Scientist: The target is a RidA family protein from Rhodobacterales: MAQSIHVPGLQHTPPIPNAARVGPLLESGGIVGVDPATRQVPEDLAGQCAQMFANMRAILAAAGAEPSQVVKLTVWMVPGAGKEALDAEWLAMWPDAAQRPARQTFDGALKAPVRIQCAFTAWGGVKPHPTKVAAV

The starting binder is a nanobody, numbered sequentially along its chain: EVQLVESGGGVVQPGGSLRLSCAASGSTFKIYLSAWYRQAPGKQRELVALIRSSDIKYSADSVKGRFTISRVNAKDTVYLQMNSLRPEDTALYYCYMTVKINGIYKAYWGQGTLVTVSS

Computed backbone of the complex, before any changes:
């Protein structure tokens, strides 16, 4: 049976969890740059990237997981968007080239005002003392 | 609003050093991530180095060992120390910051400072 992972303030409109775990396999749903306190997204793409990665860290922490357990990050962006903000967040989360997950970026028909969304696949057990990634 | 002001660019001979500064000013904000990008003529803008509020750092392979990013929180300033400069480091260098203002993330770019490495 899958264990459903929920993060307060990040609830989806449909009745789906933020992520689900079966044994060592952890799969996220869609992750956008919604602010969990206000339920709004930042105006610019770079702000949405920052909040989206903060939300990803919160979901990983709630699942007892760490960025080092991510195997793949899938990203959807509005067509024509520059990747500078995405790459900054990506390299800040995985600074060692030998330990980066796979990444695939698509042009997506995202519902305004959302300009970027991601999803991750992670592998590994729940950490005994998970390091909570700060949403700074 | 926040404004980023870069300084420290200039012309230098190969093997020389420069120190770039980027100072953030404006209404109350908290810096989350600071970075330097560069763009040479005819090339895509590339990330050079970054530092997070948690002190996690990254530098591109092309500059690793030669460039060091640092910050002084009391001044809301980030620095890029550039040593052993090469002609291929010639570019317009941009400061980039993601900040939190009233609980909301926003990003800002500086206007750029030119670094020219020539003999």
């Amino acid at each position: 049976m899958a264990q459903s992972i929920h993060v307060p303030g990040l609830q989806h409109t449909p009745p789906i969890p933020n992520a689900a775990r079966v044994g060592p396999l952890l799969e996220s749903g869609g992750i956008v740059g919604v602010d969990p306190a206000t339920r709004q997204v930042p105006e610019d793409l770079a702000g949405q990237c920052a909040q989206m990665f903060a939300n990803m860290r919160a979901i990983l922490a709630a699942a007892g997981a760490e960025p080092s357990q991510v195997v793949k990050l899938t990203v959807w962006m509005v067509p024509g968007a520059g990747k500078e903000a995405l790459d900054a967040e990506w390299l800040a989360m995985w600074p060692d080239a030998a330990q980066r997950p796979a990444r695939q970026t698509f042009d997506g028909a995202l519902k305004a005002p959302v300009r970027i969304q991601c999803a991750f696949t992670a592998w590994g057990g729940v950490k005994p003392h998970p390091t909570k990634v700060a949403a700074v | 609003e926040v404004q980023l002001v870069e300084s420290g660019g200039g012309v230098v001979q190969p093997g020389g050093s420069l120190r770039l500064s980027c100072a953030a000013s404006g209404s109350t904000f908290k810096i989350y991530l600071s970075a330097w990008y560069r763009q040479a003529p005819g090339k895509q803008r590339e990330l050079v180095a970054l530092i997070r509020s948690s002190d996690i750092k990254y530098s591109a392979d092309s500059v690793k060992g030669r460039f060091t990013i640092s910050r002084v929180n009391a001044k809301d300033t980030v620095y890029l120390q550039m040593n052993s400069l090469r002609p291929e480091d010639t570019a317009l260098y941009y400061c980039y910051m993601t900040v939190k203002i009233n609980g909301i993330y926003k990003a800002y770019w500086g206007q750029g400072t030119l670094v020219t490495v020539s003999s």

How does it sit?

Colleague: Mostly against helices. Binder Leu33, Leu47, Leu50 and Tyr58 cover a hydrophobic patch of target Ala88, Leu91, Ala92 and Pro95, while CDR3 lies near target Pro42 and Ala50. All structures and outcomes here are predicted, and none is measured.

Scientist: Take isoleucine in place of binder Leu33, serine for Thr98, arginine for Lys106 and leucine for Ala107. Leu33 rests on target Ala88; the others graze target Asp44, Ala46, Gly47 and Ala50. How does this mutant stack up against the start?

Colleague: Far behind in predicted binding. No reliable pose emerges, so contacts cannot explain why.

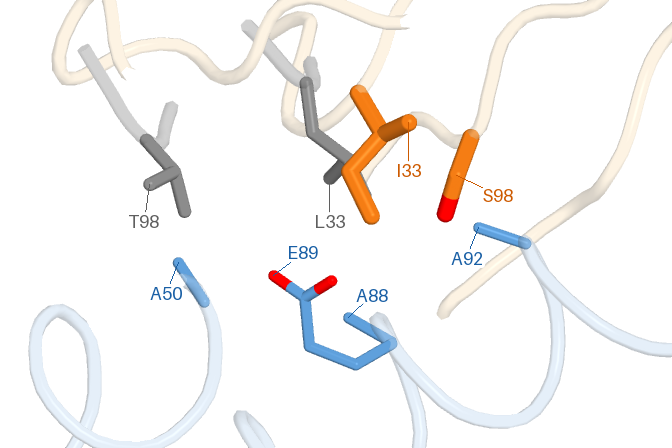
Isoleucine for binder Leu33 and serine for Thr98, with old side chains gray, new ones orange, and target Ala50, Ala88, Glu89 and Ala92 blue. Each close-up shows one of several predicted models, with close polar atoms joined by dashes; the text counts only contacts that most of the models share.

Scientist: CDR3's Gly103 brushes target Asp35. Does histidine there raise, lower or preserve binding?

Colleague: It is predicted to preserve it. Histidine also just brushes that aspartate, and the parent sequence stays.

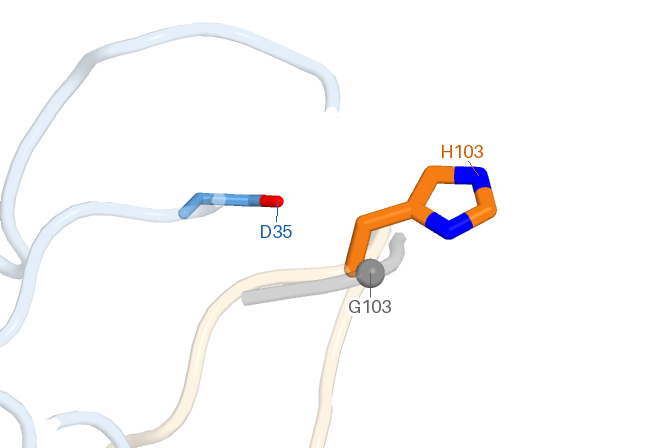
Histidine in place of binder Gly103, with target Asp35.

Scientist: Consider methionine for binder Lys30, valine for Tyr58 and tyrosine for Ala107. Lys30 has no steady partner, Tyr58 covers target Leu91 and Pro95, and Ala107 skims target Asp44 and Ala46. Should this keep, gain or lose binding?

Colleague: It is likely to lose a great deal, and has no convincing placement. Tyrosine may crowd position 107, though no mutation is isolated.

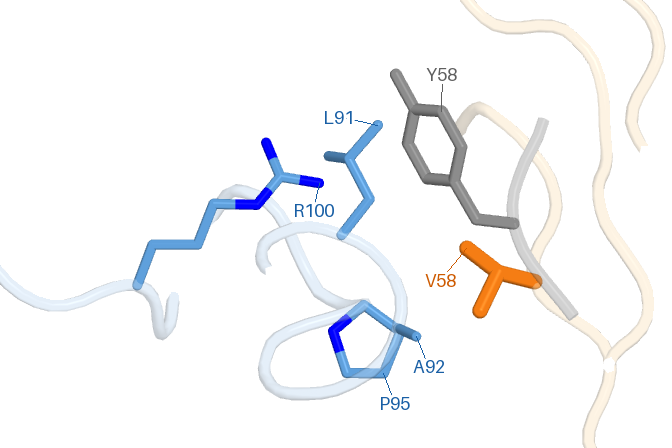
Valine in place of binder Tyr58, with target Leu91 and Pro95.

Scientist: Take glutamate for binder Tyr32, lysine for Arg52, and leucine for Tyr58 and Tyr105. Tyr32 hydrogen-bonds to target Arg57 and Glu89, Arg52 meets target Ala92, and Tyr105 covers target Gly47, Ala50 and Gln51. Does this at least match the parent sequence?

Colleague: No, it is predicted to fall far short, without a dependable pose. Losing three aromatic rings and putting an acid near target Glu89 could both hurt.

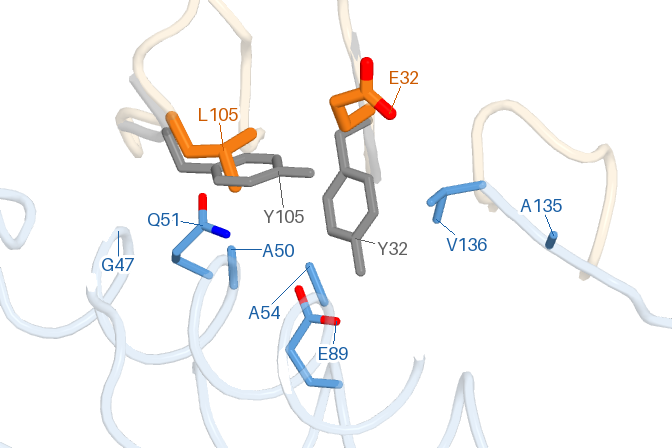
Leucine for binder Tyr105 and glutamate for Tyr32, with target Gly47, Ala50, Gln51 and Glu89.

Scientist: CDR2's Leu50 touches target Ala88, Leu91 and Ala92. Does an isoleucine mutant bind less well?

Colleague: Yes, less well in the prediction. Contact with target Ala92 goes, perhaps because branching nearer the backbone fits this helix poorly.

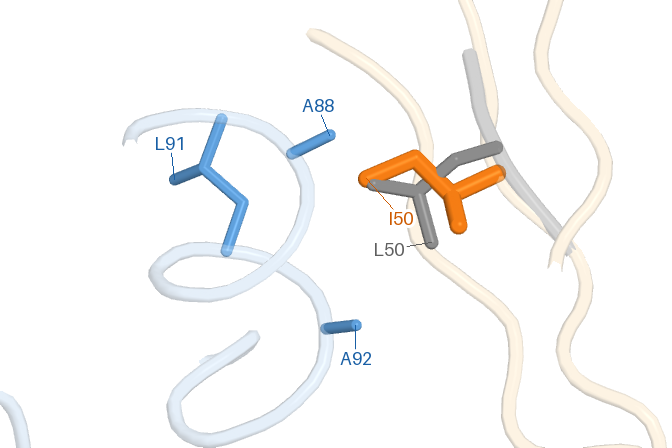
Isoleucine in place of binder Leu50, with target Ala88, Leu91 and Ala92.

Scientist: Binder Arg52 sits near the like-charged target Arg57, Thr98 grazes target Ala50, and Ile104 meets target Pro42. What do glutamine, isoleucine and valine, respectively, do to affinity?

Colleague: They lower predicted affinity sharply. Ile98 settles against target Ala50, but Gln52 and Val104 make only glancing contacts. Lost packing may outweigh any relief from repulsion.

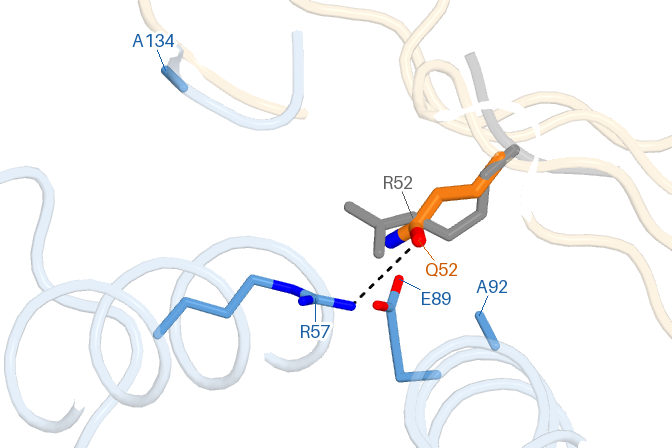
Glutamine in place of binder Arg52, with target Arg57, Glu89 and Ala92.

Scientist: How about arginine for binder Tyr58, leucine for Tyr96 and methionine for Tyr105? Unlike the other two tyrosines, Tyr96 only skims the target, at Ala46, Ala85 and Ala88.

Colleague: Roughly level in computed binding, but in a different pose. Met105 moves to target Glu84, Asp87 and Ala88, Leu96 meets target Pro95, and Arg58 nears target Arg57. That says little about tolerance in the original pose, and the parent sequence stays.

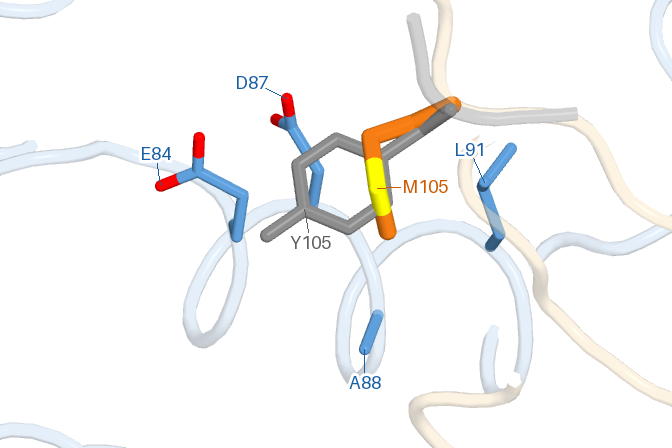
Methionine for binder Tyr105, with the old binder laid onto the new pose and target Glu84, Asp87 and Ala88.

Scientist: Besides its hydrogen bonds, CDR1's Tyr32 leans on target Glu89 and Val136. Does histidine there raise, lower or preserve binding?

Colleague: It raises predicted binding and is carried forward. Of those contacts, His32 keeps only the hydrogen bond to target Glu89, while binder Ala107 gains a backbone hydrogen bond to target Asp44. The smaller ring may let the binder seat better.

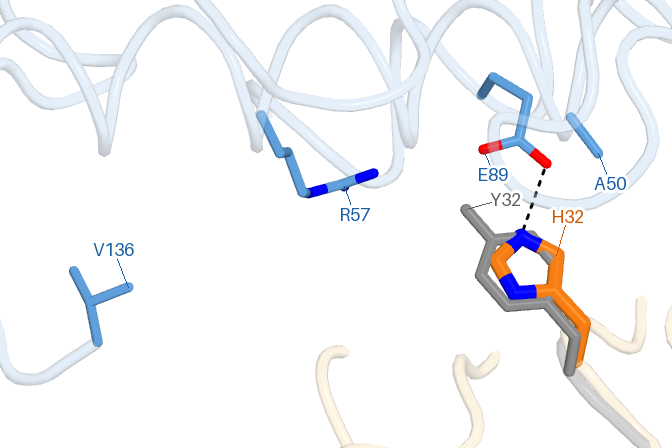
Histidine in place of binder Tyr32, with target Arg57, Glu89 and Val136.

Scientist: Take proline for binder Leu33, glutamate for Leu50, asparagine for Tyr58 and serine for Tyr96, all around the target's Ala88 to Pro95 patch. Should binding hold, rise or fall?

Colleague: It is expected to fall steeply, with no trustworthy pose. Polar groups probably suit this hydrophobic patch poorly, and proline may distort the backbone.

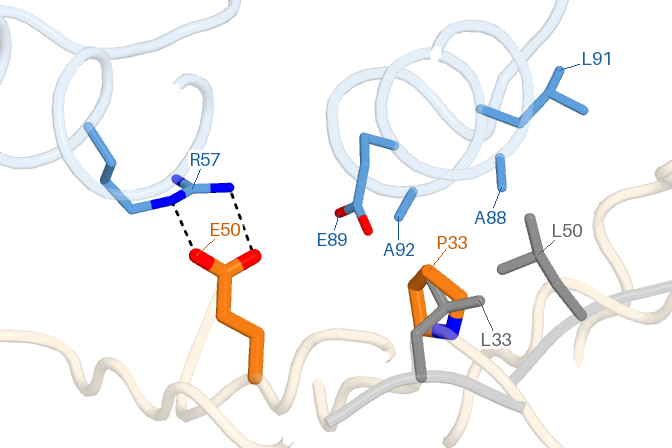
Proline for binder Leu33 and glutamate for Leu50, with target Ala88, Glu89, Leu91 and Ala92.

Scientist: On that same patch, put tyrosine in place of binder Leu50, methionine for Arg52 and aspartate for Tyr58. Add proline for Tyr105, over target Ala50. Is this at least as good as the parent sequence?

Colleague: No, its modelled binding falls far short, and its placement is uncertain. Packing on both helices may suffer.

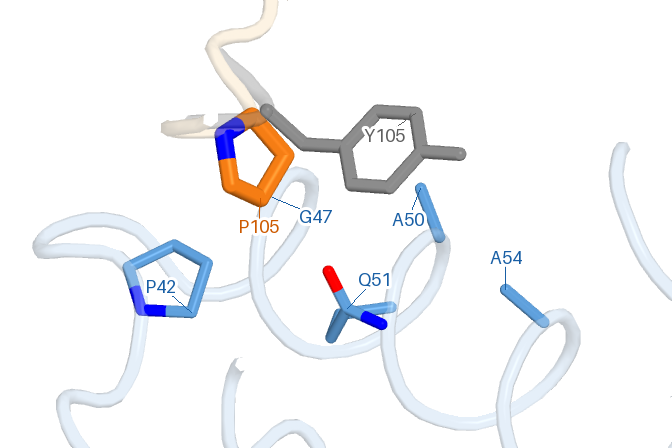
Proline for binder Tyr105, laid onto the earlier design's pose, with target Gly47, Ala50 and Gln51.

Scientist: With His32 present, binder Gly103 still brushes target Asp35. Does histidine in place of Gly103 weaken binding here?

Colleague: No, it is predicted to bind about as well. It adds only a faint touch on target Gln51 and is not kept.

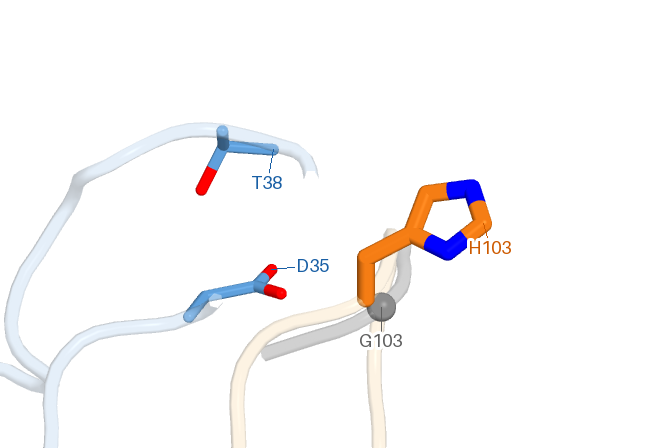
Histidine in place of binder Gly103, with target Asp35 and Thr38.

Scientist: What does valine in place of binder Thr98, which grazes target Ala50, do to affinity?

Colleague: It leaves predicted affinity about unchanged, so threonine stays. Valine is similar in shape and only skims target Ala50 and Glu89, suggesting the hydroxyl matters little.

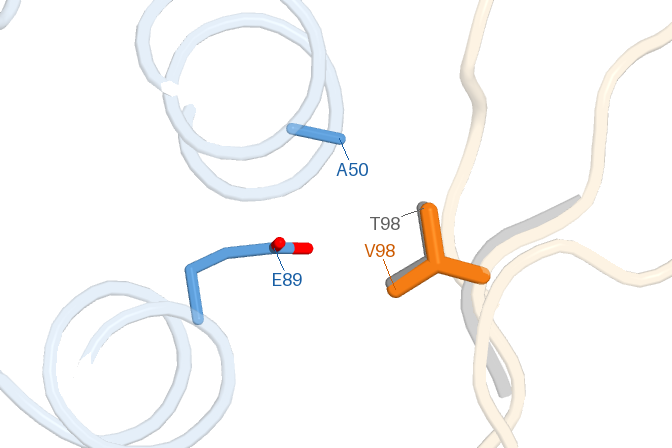
Valine in place of binder Thr98, with target Ala50 and Glu89.

Scientist: Consider serine for binder Tyr58, aspartate for Tyr96, leucine for Ile104 and glycine for Tyr105. Their contacts span target Pro42, both helices and Pro95. How does this mutant compare?

Colleague: Far behind in the prediction, with no settled pose. Stripping three tyrosines plausibly removes too much packing surface.

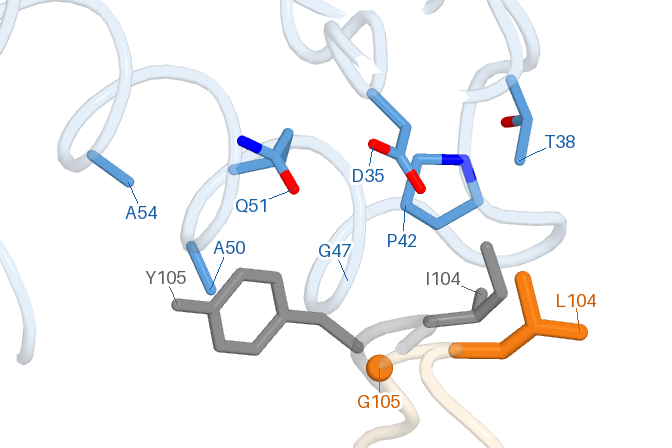
Glycine for binder Tyr105 and leucine for Ile104, laid onto the earlier design's pose, with target Pro42, Gly47, Ala50 and Gln51.

Scientist: Take threonine for binder Ile56, valine for Thr98, histidine for Gly103 and methionine for Ile104. Ile56 skims target Ala92 and Pro95, Ile104 meets target Pro42, and the other two touch lightly. Does binding rise, fall or hold?

Colleague: Predicted binding rises, and all four are kept. Thr56 rests on target Pro95, and Met104 stretches along target Gln40, Val41 and Pro42. Binder His32 also nestles against target Glu89. Val98 and His103 still touch lightly and are neutral alone, so the other two mutations may matter more, though neither is isolated.

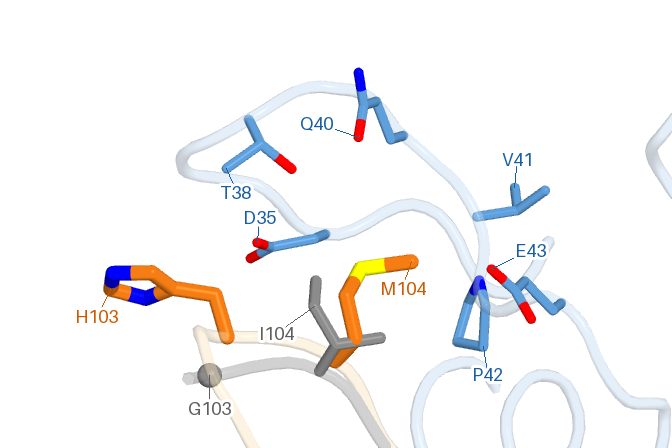
Methionine for binder Ile104 and histidine for Gly103, with target Asp35, Thr38, Gln40, Val41 and Pro42.

Scientist: Now replace those packing residues, with leucine for Thr56 and tyrosine for Met104. Add aspartate for Arg52, on target Ala92, and histidine for Tyr105, on the target's Ala50 helix. Should this keep, gain or lose binding?

Colleague: It is likely to lose heavily. Leu56 adds target Ala92, but Asp52 hardly reaches it. Tyr104 keeps only target Pro42, His105 loses target Gln51, and binder Tyr58 leaves target Pro95. Thinner packing overall is the probable cause.

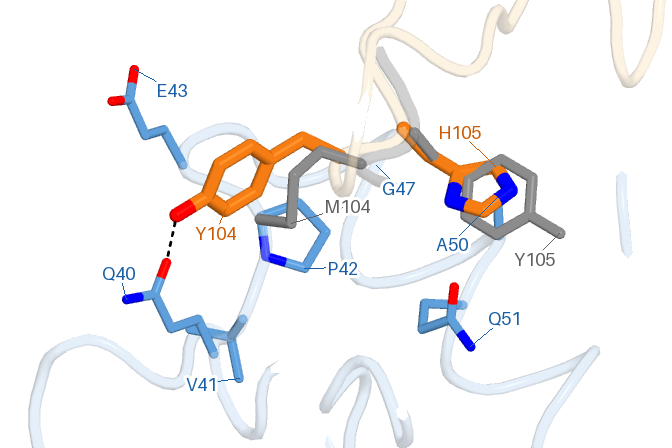
Histidine for binder Tyr105 and tyrosine for Met104, with target Val41, Pro42, Ala50 and Gln51.

Scientist: Binder Lys57 just reaches target Pro95. Does tyrosine there at least match the parent sequence?

Colleague: Yes, it matches in predicted binding. The contact remains marginal, and lysine stays.

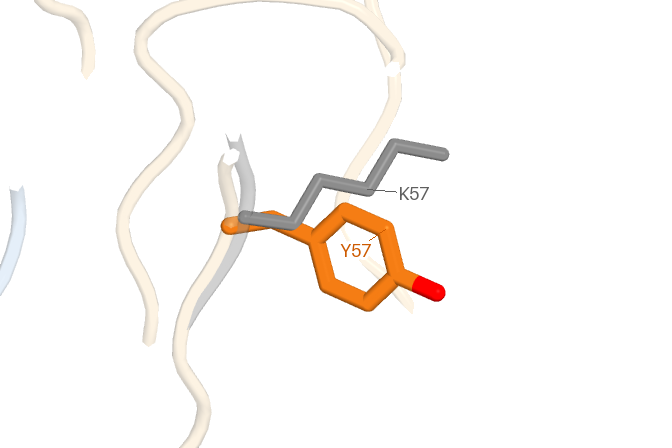
Tyrosine in place of binder Lys57, with no target residue close enough to draw.

Scientist: Combine tyrosine for Lys57 with proline for Ile31 and aspartate for Ser54, two binder positions lacking steady target contact. Does this bind less well?

Colleague: No, it is predicted to bind better, and all three are kept. Their own contacts are unchanged and don't explain it. Elsewhere, binder Leu33 gains packing against target Glu89, and binder Lys100 forms a salt bridge with target Asp35. The effect may be indirect, perhaps through proline stiffening CDR1.

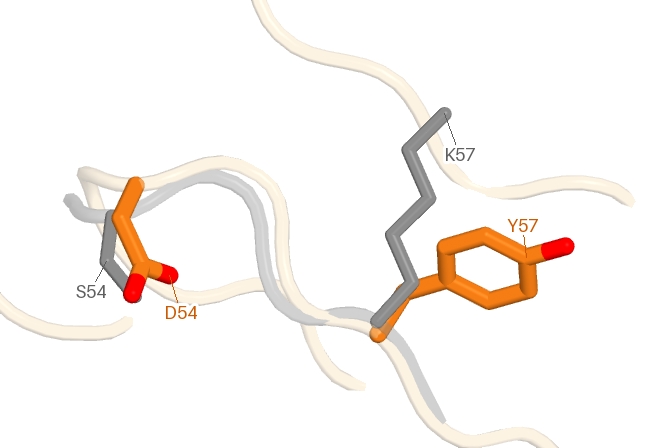
Tyrosine for binder Lys57 and aspartate for Ser54, with no target residue close enough to draw.

Scientist: Binder Leu50, Arg52 and Tyr58 together cover target Ala88, Leu91, Ala92 and Pro95. What do serine, tyrosine and valine, respectively, do to affinity?

Colleague: They greatly lower computed affinity. Tyr52 hydrogen-bonds to the target backbone at Ala88 and Ala92, and Val58 keeps the old partners. But Ser50 only grazes target Leu91, and binder Leu33 loses target Glu89. The new bonds, even with added framework contacts, apparently cannot replace that packing.

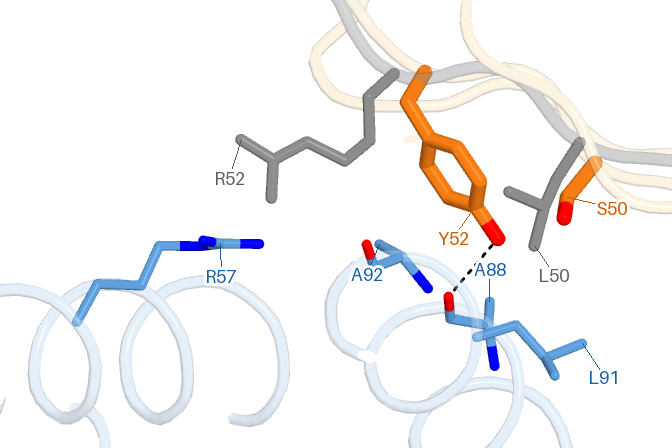
Tyrosine for binder Arg52 and serine for Leu50, with target Arg57, Ala88, Leu91 and Ala92.

Scientist: Which design is best overall?

Colleague: The one carrying Pro31, His32, Asp54, Thr56, Tyr57, Val98, His103 and Met104. Its interface is confidently modelled, and its predicted binding is far better than the start's: EVQLVESGGGVVQPGGSLRLSCAASGSTFKPHLSAWYRQAPGKQRELVALIRSDDTYYSADSVKGRFTISRVNAKDTVYLQMNSLRPEDTALYYCYMVVKINHMYKAYWGQGTLVTVSS

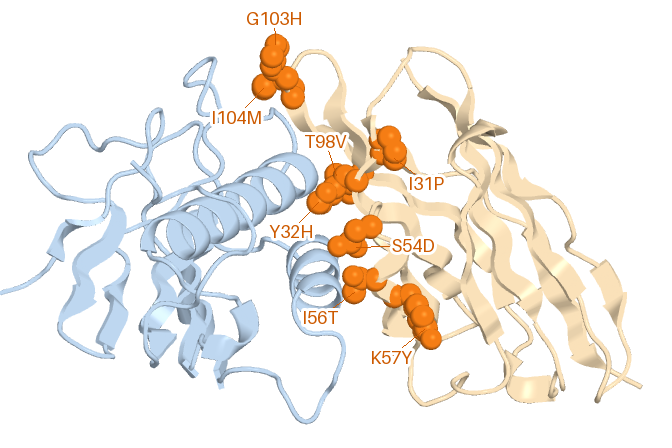
The final complex, with the target pale blue, the binder pale orange and side chains that differ from the start as orange spheres.

Scientist: What does this target want from a binder?

Colleague: The predictions favor hydrophobic cover with polar contacts around it. On the target's Ala88 to Pro95 patch, that means binder leucines at 33 and 50 and tyrosine at 58, flanked by Thr56 and Arg52, whose packing seems worth the nearby like charge. In CDR3, they favor tyrosine at 105 across target Gly47, Ala50 and Gln51, and flexible methionine at 104 along target Val41 and Pro42.

The target's acids take hydrogen-bond donors or positive charges: binder His32 pairs with target Glu89, Lys100 with target Asp35, Arg45 with target Glu84, and the Ala107 backbone with target Asp44.

Single mutations support histidine over tyrosine at 32 and leucine over isoleucine at 50; the other preferences are inferred from combined mutations and contacts. The predictions argue against small or charged residues at binder position 50, and against stripping several packing side chains at once.